Client: The target is a tissue inhibitor of metalloproteinase from Flavobacterium, or possibly one domain of it: MKNTIYTLFVLFSLSIFGQTEKFKKDFRIDLLTIEKNTKDTLIGTFTEVYSGNKRIQAKCCSDFNGIDIFYLNPKDIVDNTIYMKFYARKCKPFKKKFIIKSDLKTTIYLSYGKTDYNTKKDDFLMMFKMLNIERDTFKCGTVD

The starting minibinder is: SSQKVKDLIRWLLENHPIETEDDYDFHQLLRAILKQLLEAEQIESEEKRRDKEQFLKDVFIMALRVMFGEEAEEYVAQIQ

Consultant: All structures and effects here are predictions, with no binding measurements behind them.

Client: What does F26L+F55H do in the binder?

Consultant: It is predicted to be neutral, so the starting design remains the reference. On helix 2, F26 only grazes target F124, and leucine has no stable contact. On helix 3, F55 rests against target K59, C60 and M130, whereas histidine hydrogen-bonds to the M130 backbone. Binder D22 and D25 also gain salt bridges to target K121. These polar contacts may offset the lost packing.

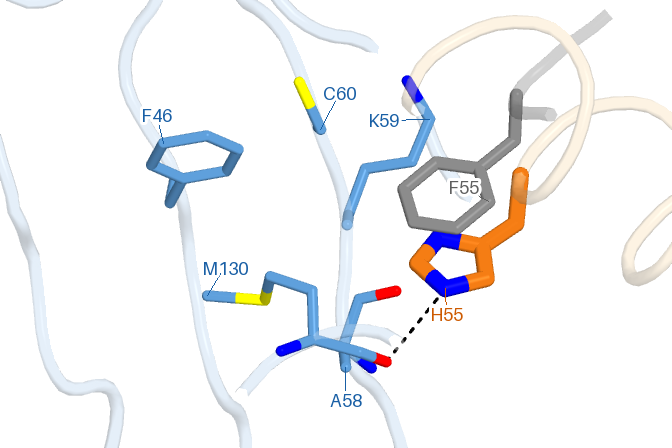
F55H near target F46, A58, K59, C60 and M130, with the old side chain gray, the new one orange and target residues blue. These views use one predicted model apiece and draw its polar contacts as dashes; only those that persist from model to model count as bonds in the text.

Client: How about L29T+V59M?

Consultant: Predicted affinity is much higher, and this mutant becomes the reference. On helix 2, L29 packs against target F124, M127 and F128, which the smaller threonine only brushes. On helix 3, methionine keeps V59's contacts with target M127, M130 and L131 and extends to F46 and C60. Binder F26 now packs on target F124 and binder M62 on F46, though some other packing is lost. A long, flexible side chain plausibly fills this nonpolar patch better, but the pair shares the credit.

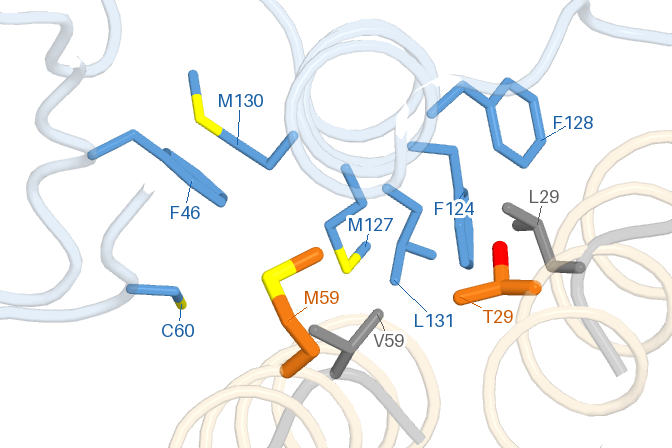
V59M and L29T among target F46, C60, F124, M127, F128, M130 and L131.

Client: And R10E+M62D?

Consultant: That mutant is a far poorer predicted binder. Position 10, on helix 1, has no lasting target contact with either residue. On helix 3, M62 lies against target F46, C60, C61 and M127. Aspartate loses F46 and gains a salt bridge to target R89, which may not repay the cost of putting a charge among nonpolar groups. R10E could also contribute.

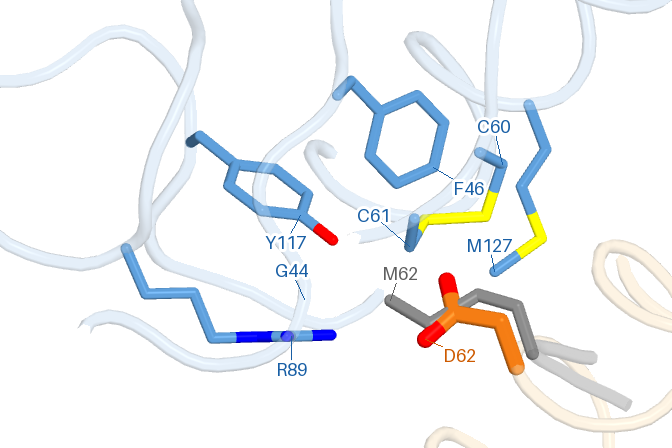
M62D with target G44, F46, C60, C61, R89, Y117 and M127.

Client: What happens with D25R+R65Y?

Consultant: It is predicted to be strongly deleterious, and no reliable bound arrangement emerges. In the reference, D25 on helix 2 sits against target F124 and F128 and forms a salt bridge with R135, while R65 on helix 3 just skims target F64. Arginine at 25 would face a like charge, a plausible cause, although the tyrosine's part is unresolved.

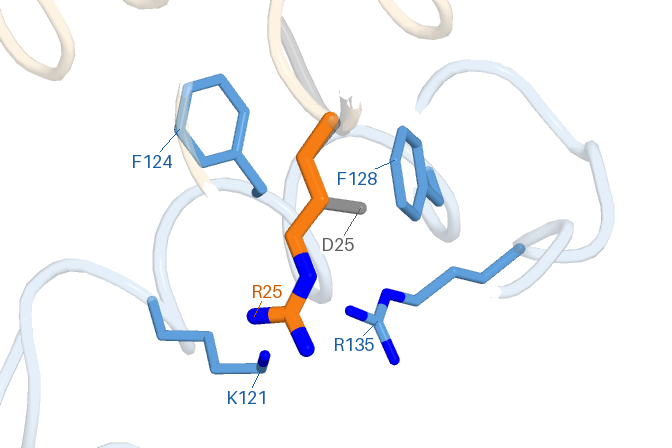
D25R, overlaid on the reference pose, with target K121, F124, F128 and R135.

Client: What about K48Q?

Consultant: Predicted affinity is essentially unchanged, so the reference stays. K48 on helix 3 only brushes target N73, and glutamine brushes N73 and K75. Such glancing contact suggests that little depends on this charge.

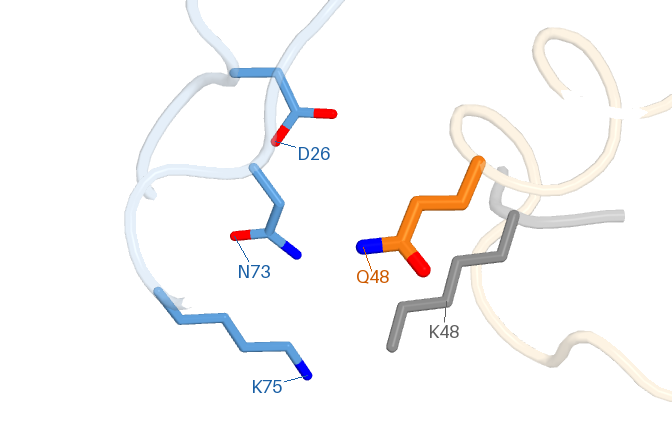
K48Q beside target D26, N73 and K75.

Client: How does D25Y+V66M fare?

Consultant: Predicted affinity is much lower, and the binder's placement becomes uncertain. Tyrosine cannot replace D25's salt bridge to target R135. V66 on helix 3 nestles against target K120, D123 and F124, where methionine may be too long. Both replacements of D25 remove its negative charge and enlarge it, but each comes with a second change.

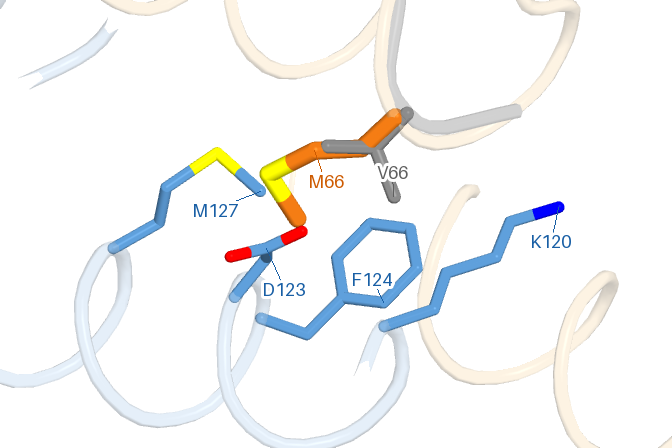
V66M, overlaid on the reference pose, with target K120, D123, F124 and M127.

Client: What is the effect of R65I?

Consultant: It is predicted to be deleterious. Isoleucine exchanges arginine's light touch on target F64 for packing against I43. Binder T29 settles against target F124, but binder E21 loses a salt bridge to target K121. The local contacts do not explain the decline well. The result does caution against blaming D25R alone in the mutant that also carries R65Y.

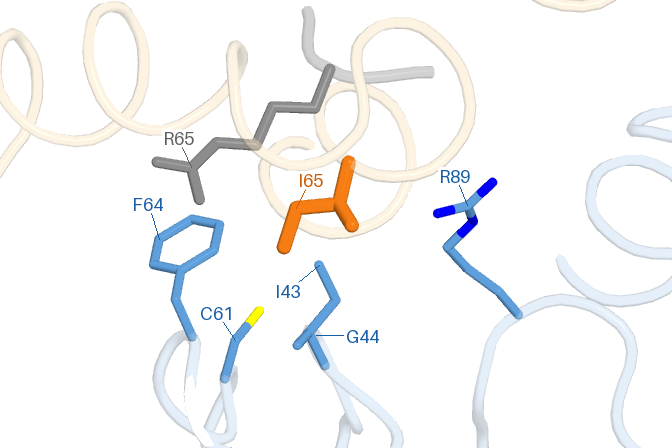
R65I with target I43, G44, C61, F64 and R89.

Client: And F55L+M62L?

Consultant: This is a much poorer predicted binder, with no trustworthy model of the complex. In the reference, F55 covers target A58, K59, M130 and L131, and M62 reaches F46, C60, C61 and M127. Leucine keeps both sites nonpolar, so shape is the likelier problem: it lacks the flat ring that phenylalanine and histidine share, and it branches where methionine does not. Either loss could matter.

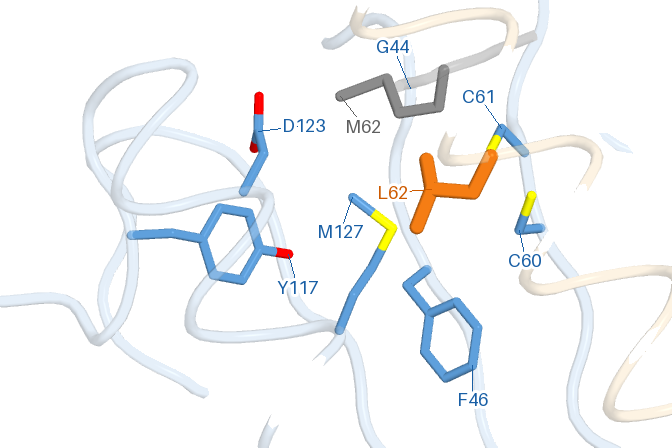
M62L with target G44, F46, C60, C61, Y117, D123 and M127.

Client: What comes of E19D+M62I?

Consultant: Predicted affinity is lower. E19, in a binder loop, has no persistent contact, and aspartate merely grazes target F138. Isoleucine at 62 keeps target C61 and M127 but loses F46 and C60. Aspartate, leucine and isoleucine are all shorter than methionine and branched, so this site probably favors its reach, though none of those changes appears alone.

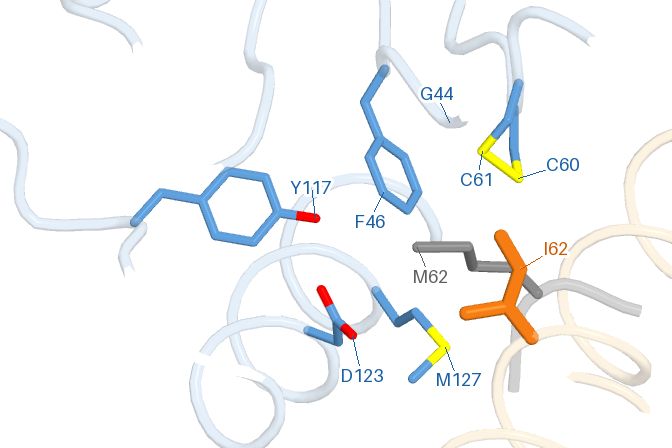
M62I with target G44, F46, C60, C61, Y117, D123 and M127.

Client: What does D58M do?

Consultant: It is predicted to be neutral and is not kept. D58 on helix 3 leans on target C60, while methionine makes only faint contact with C60 and S62. A nonpolar side chain seems to find little to bury against here.

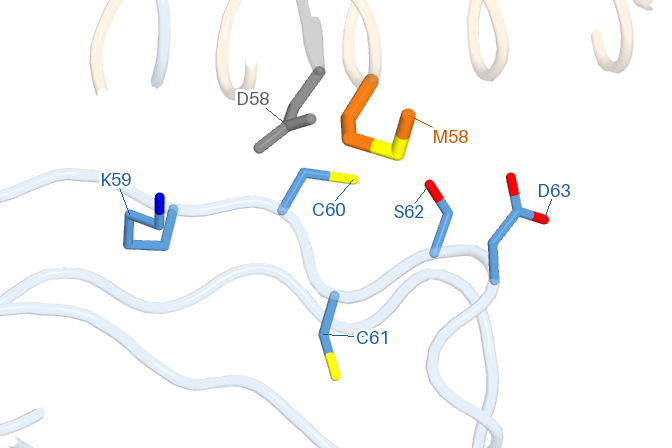
D58M near target K59, C60, C61, S62 and D63.

Client: How about R50Y+V66G?

Consultant: The pair is predicted to be highly deleterious, leaving the binding geometry unresolved. R50 on helix 3 has no regular target contact. Glycine at 66 removes the side chain that meets target K120, D123 and F124, and it tends to destabilize helices. Together with the V66M mutant, this hints that a compact side chain fits best, although both mutants carry another change.

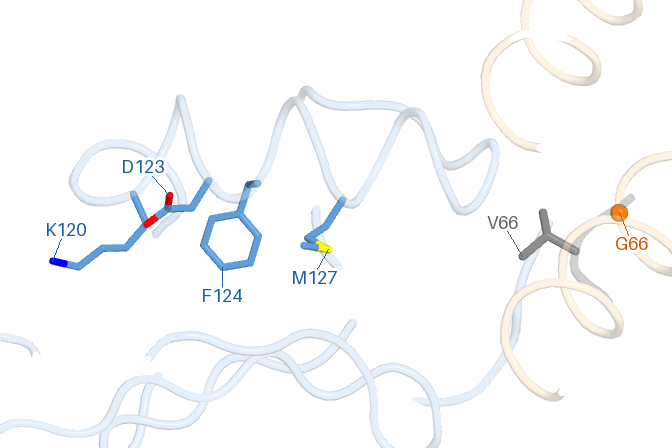
V66G with target K120, D123, F124 and M127.

Client: And F26W+L56V?

Consultant: Predicted affinity falls sharply, and no convincing complex forms in the model. F26 packs against target F124 in the reference, while L56 on helix 3 just reaches target L131. Leucine at 26 is tolerated in the earlier pair, so tryptophan may be too bulky. Alternatively, valine, a weaker helix former than leucine, may unsettle helix 3.

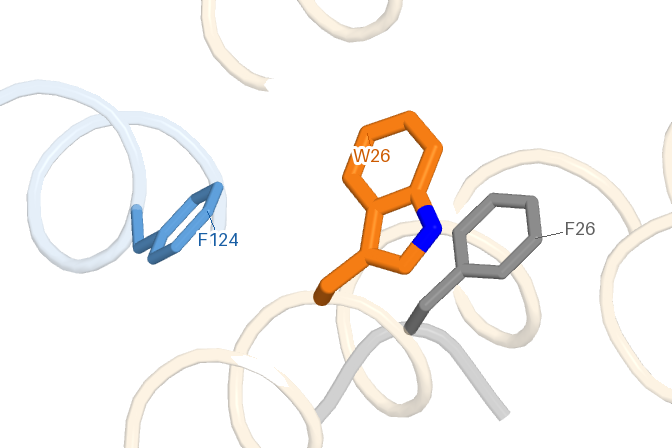
F26W beside target F124.

Client: What happens with D22E+E47Y?

Consultant: The mutant is a poorer predicted binder. On helix 2, D22 lightly touches target K121 and F124, whereas glutamate packs against K120. On helix 3, E47 sits near the like charge of target D26, and tyrosine replaces that repulsion with packing and a hydrogen bond. Both look helpful locally. Binder E21 loses its salt bridge to target K121, but the contacts give no firm explanation.

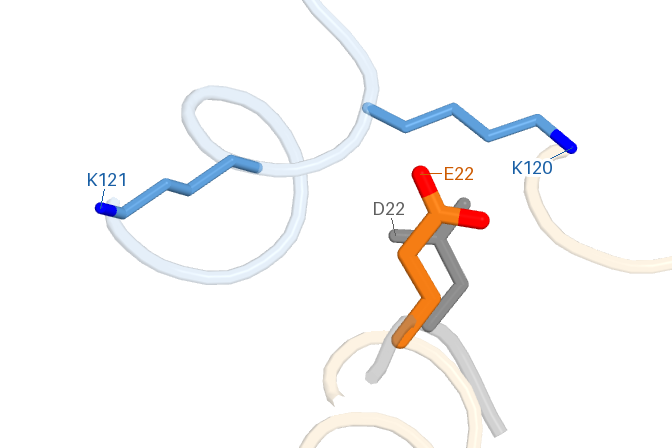
D22E with target K120 and K121.

Client: What about R50A?

Consultant: Predicted affinity stays about the same, and so does the reference. Neither arginine nor alanine holds a target contact, and alanine suits a helix. That makes V66G the likelier culprit in R50Y+V66G, though tyrosine could cause trouble that alanine does not.

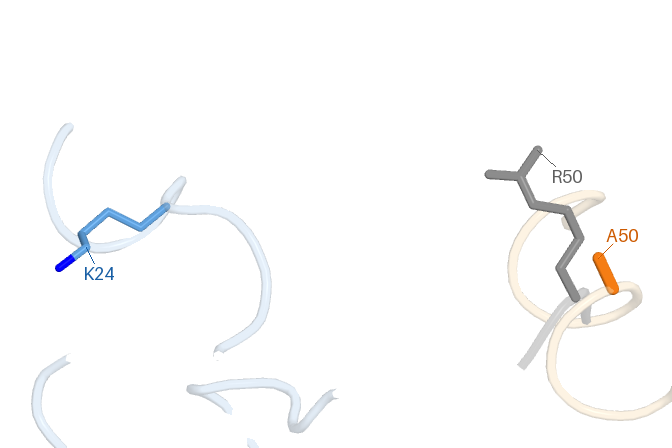
R50A with target K24.

Client: How does E47S+M59I fare?

Consultant: It is predicted to be deleterious. Serine removes the repulsion with target D26 but makes no lasting contact. Isoleucine at 59 keeps target M127, M130 and L131 and loses F46 and C60, returning to the footprint of the original valine. Binder F55 shifts from target A58 to F46, binder T29 packs more closely, and binder E21 loses target K121. The result fits a preference for methionine's reach, though E47S may share the blame.

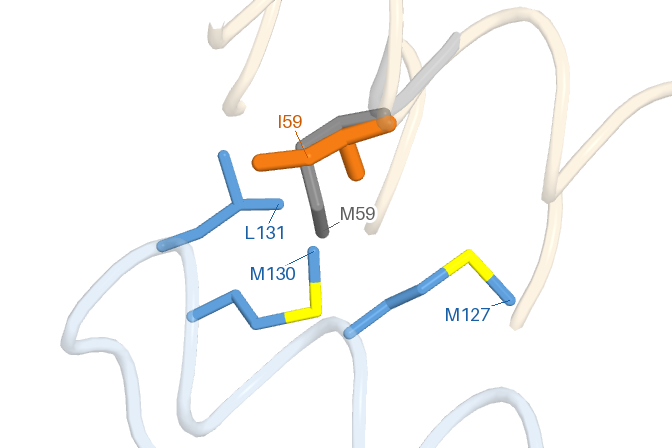
M59I, with the reference binder overlaid on the mutant's pose, beside target M127, M130 and L131.

Client: What is the effect of A63K?

Consultant: Predicted affinity is far lower, and the binder has no dependable placement. A63 on helix 3 presses directly against target M127. This single change puts a long, charged side chain where a methyl group meets a nonpolar surface, so crowding and charge burial are both likely costs.

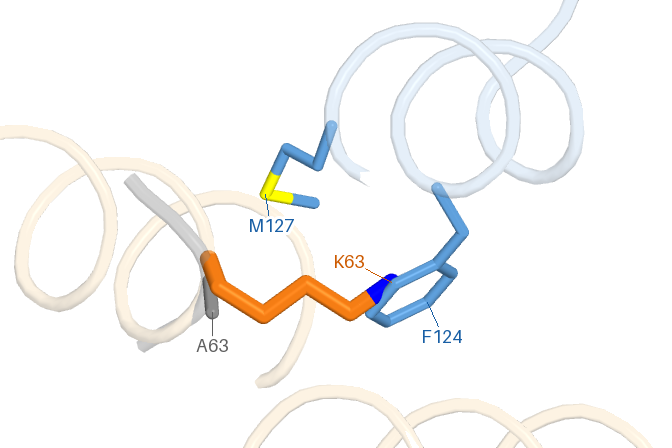
A63K, overlaid on the reference pose, with target F124 and M127.

Client: And I33W?

Consultant: It makes a much poorer predicted binder, whose position on the target is unclear. I33 on helix 2 packs against target L131. Tryptophan is also hydrophobic, but its large, rigid rings probably cannot fit the same space.

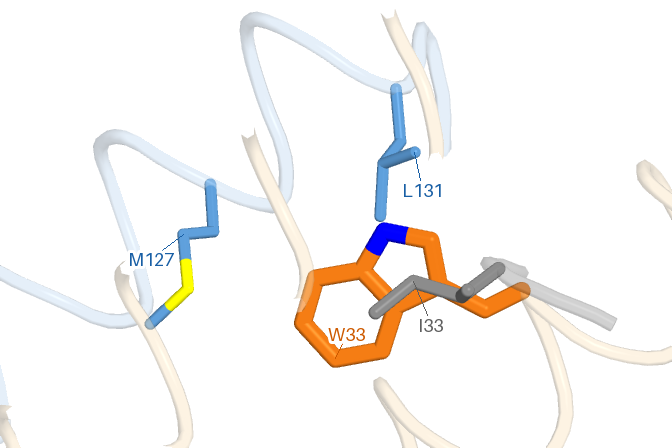
I33W with target M127 and L131.

Client: What does Y24R do?

Consultant: It is predicted to be beneficial and becomes the reference, on top of L29T+V59M. Y24 on helix 2 hydrogen-bonds to target D136 and lies against T137 and F138. Arginine gives those up and packs against C140. A positive charge may suit this loop, which carries several acidic residues, but no salt bridge appears, so the contacts leave the gain largely unexplained.

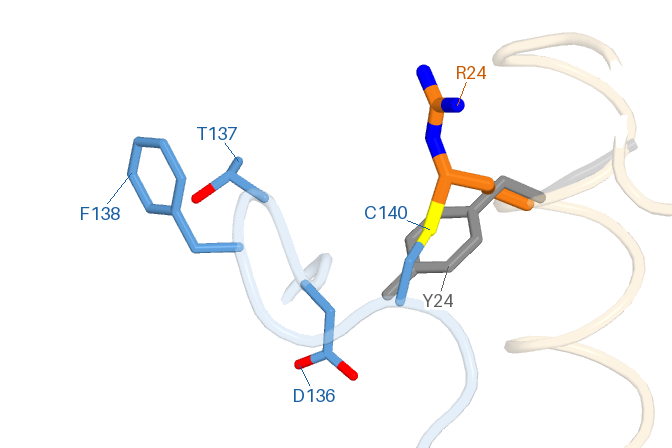
Y24R with target D136, T137, F138 and C140.

Client: How about Q28R?

Consultant: Predicted affinity is lower than for the new reference. Q28 on helix 2 packs against target F128, R135 and D136 and hydrogen-bonds to the backbone of E134 and D136. Arginine gains a salt bridge to D136 and contact with I133, but loses the D136 backbone bond and the packing on R135. Binder R24 also leaves target C140. Glutamine's fit to the loop backbone seems worth more than the added charge pair.

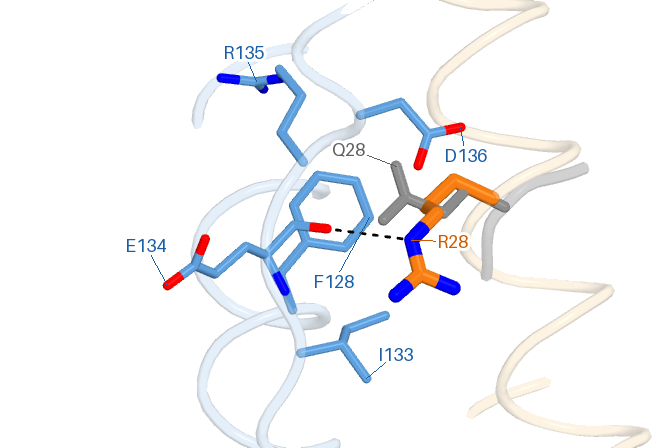
Q28R with target F128, I133, E134, R135 and D136.

Client: Which design comes out best overall?

Consultant: The one carrying Y24R+L29T+V59M. It is a far better predicted binder than the starting design, and its interface is modelled with confidence.

Its sequence is: SSQKVKDLIRWLLENHPIETEDDRDFHQTLRAILKQLLEAEQIESEEKRRDKEQFLKDMFIMALRVMFGEEAEEYVAQIQ

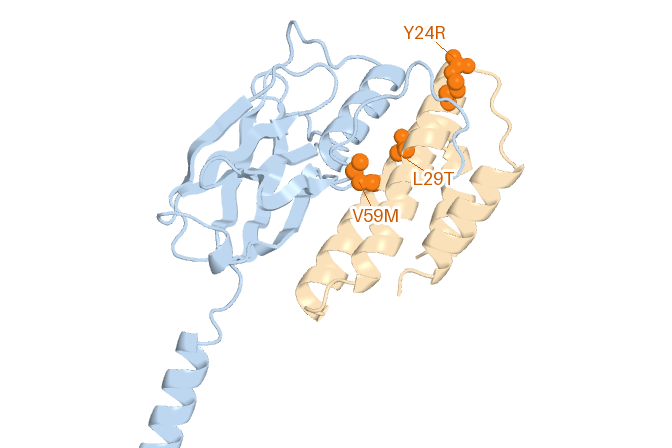
The whole final complex, with the target pale blue, the binder pale orange and side chains that differ from the start as orange spheres.

Client: What does this target want from a binder?

Consultant: The predictions favor closely fitted nonpolar side chains from binder helices 2 and 3 around target F124, M127, F128, M130 and L131. They favor long, unbranched methionines at binder 59 and 62, reaching to target F46 and C60, with a ring at 55 and threonine at 29 accompanying M59. Binder A63 should stay small, I33 aliphatic and V66 probably compact. The evidence is most direct at 33 and 63, since the others change only in pairs.

Along the target's loop, the predictions favor acidic binder residues at 21 and 25 facing target R135, glutamine at 28 to bond with the backbone, and arginine at 24. Binder Q36 also bonds to the backbone of target L131, though it is never varied. Arginine is preferred to isoleucine at binder 65, while 48, 50 and 58 each tolerate a replacement.

They argue against charge at binder 62 or 63, extra bulk at 33 and perhaps 26, shorter branched residues in place of the methionines, and glycine at 66. A new salt bridge or hydrogen bond does not by itself raise predicted affinity, especially when it displaces a good fit.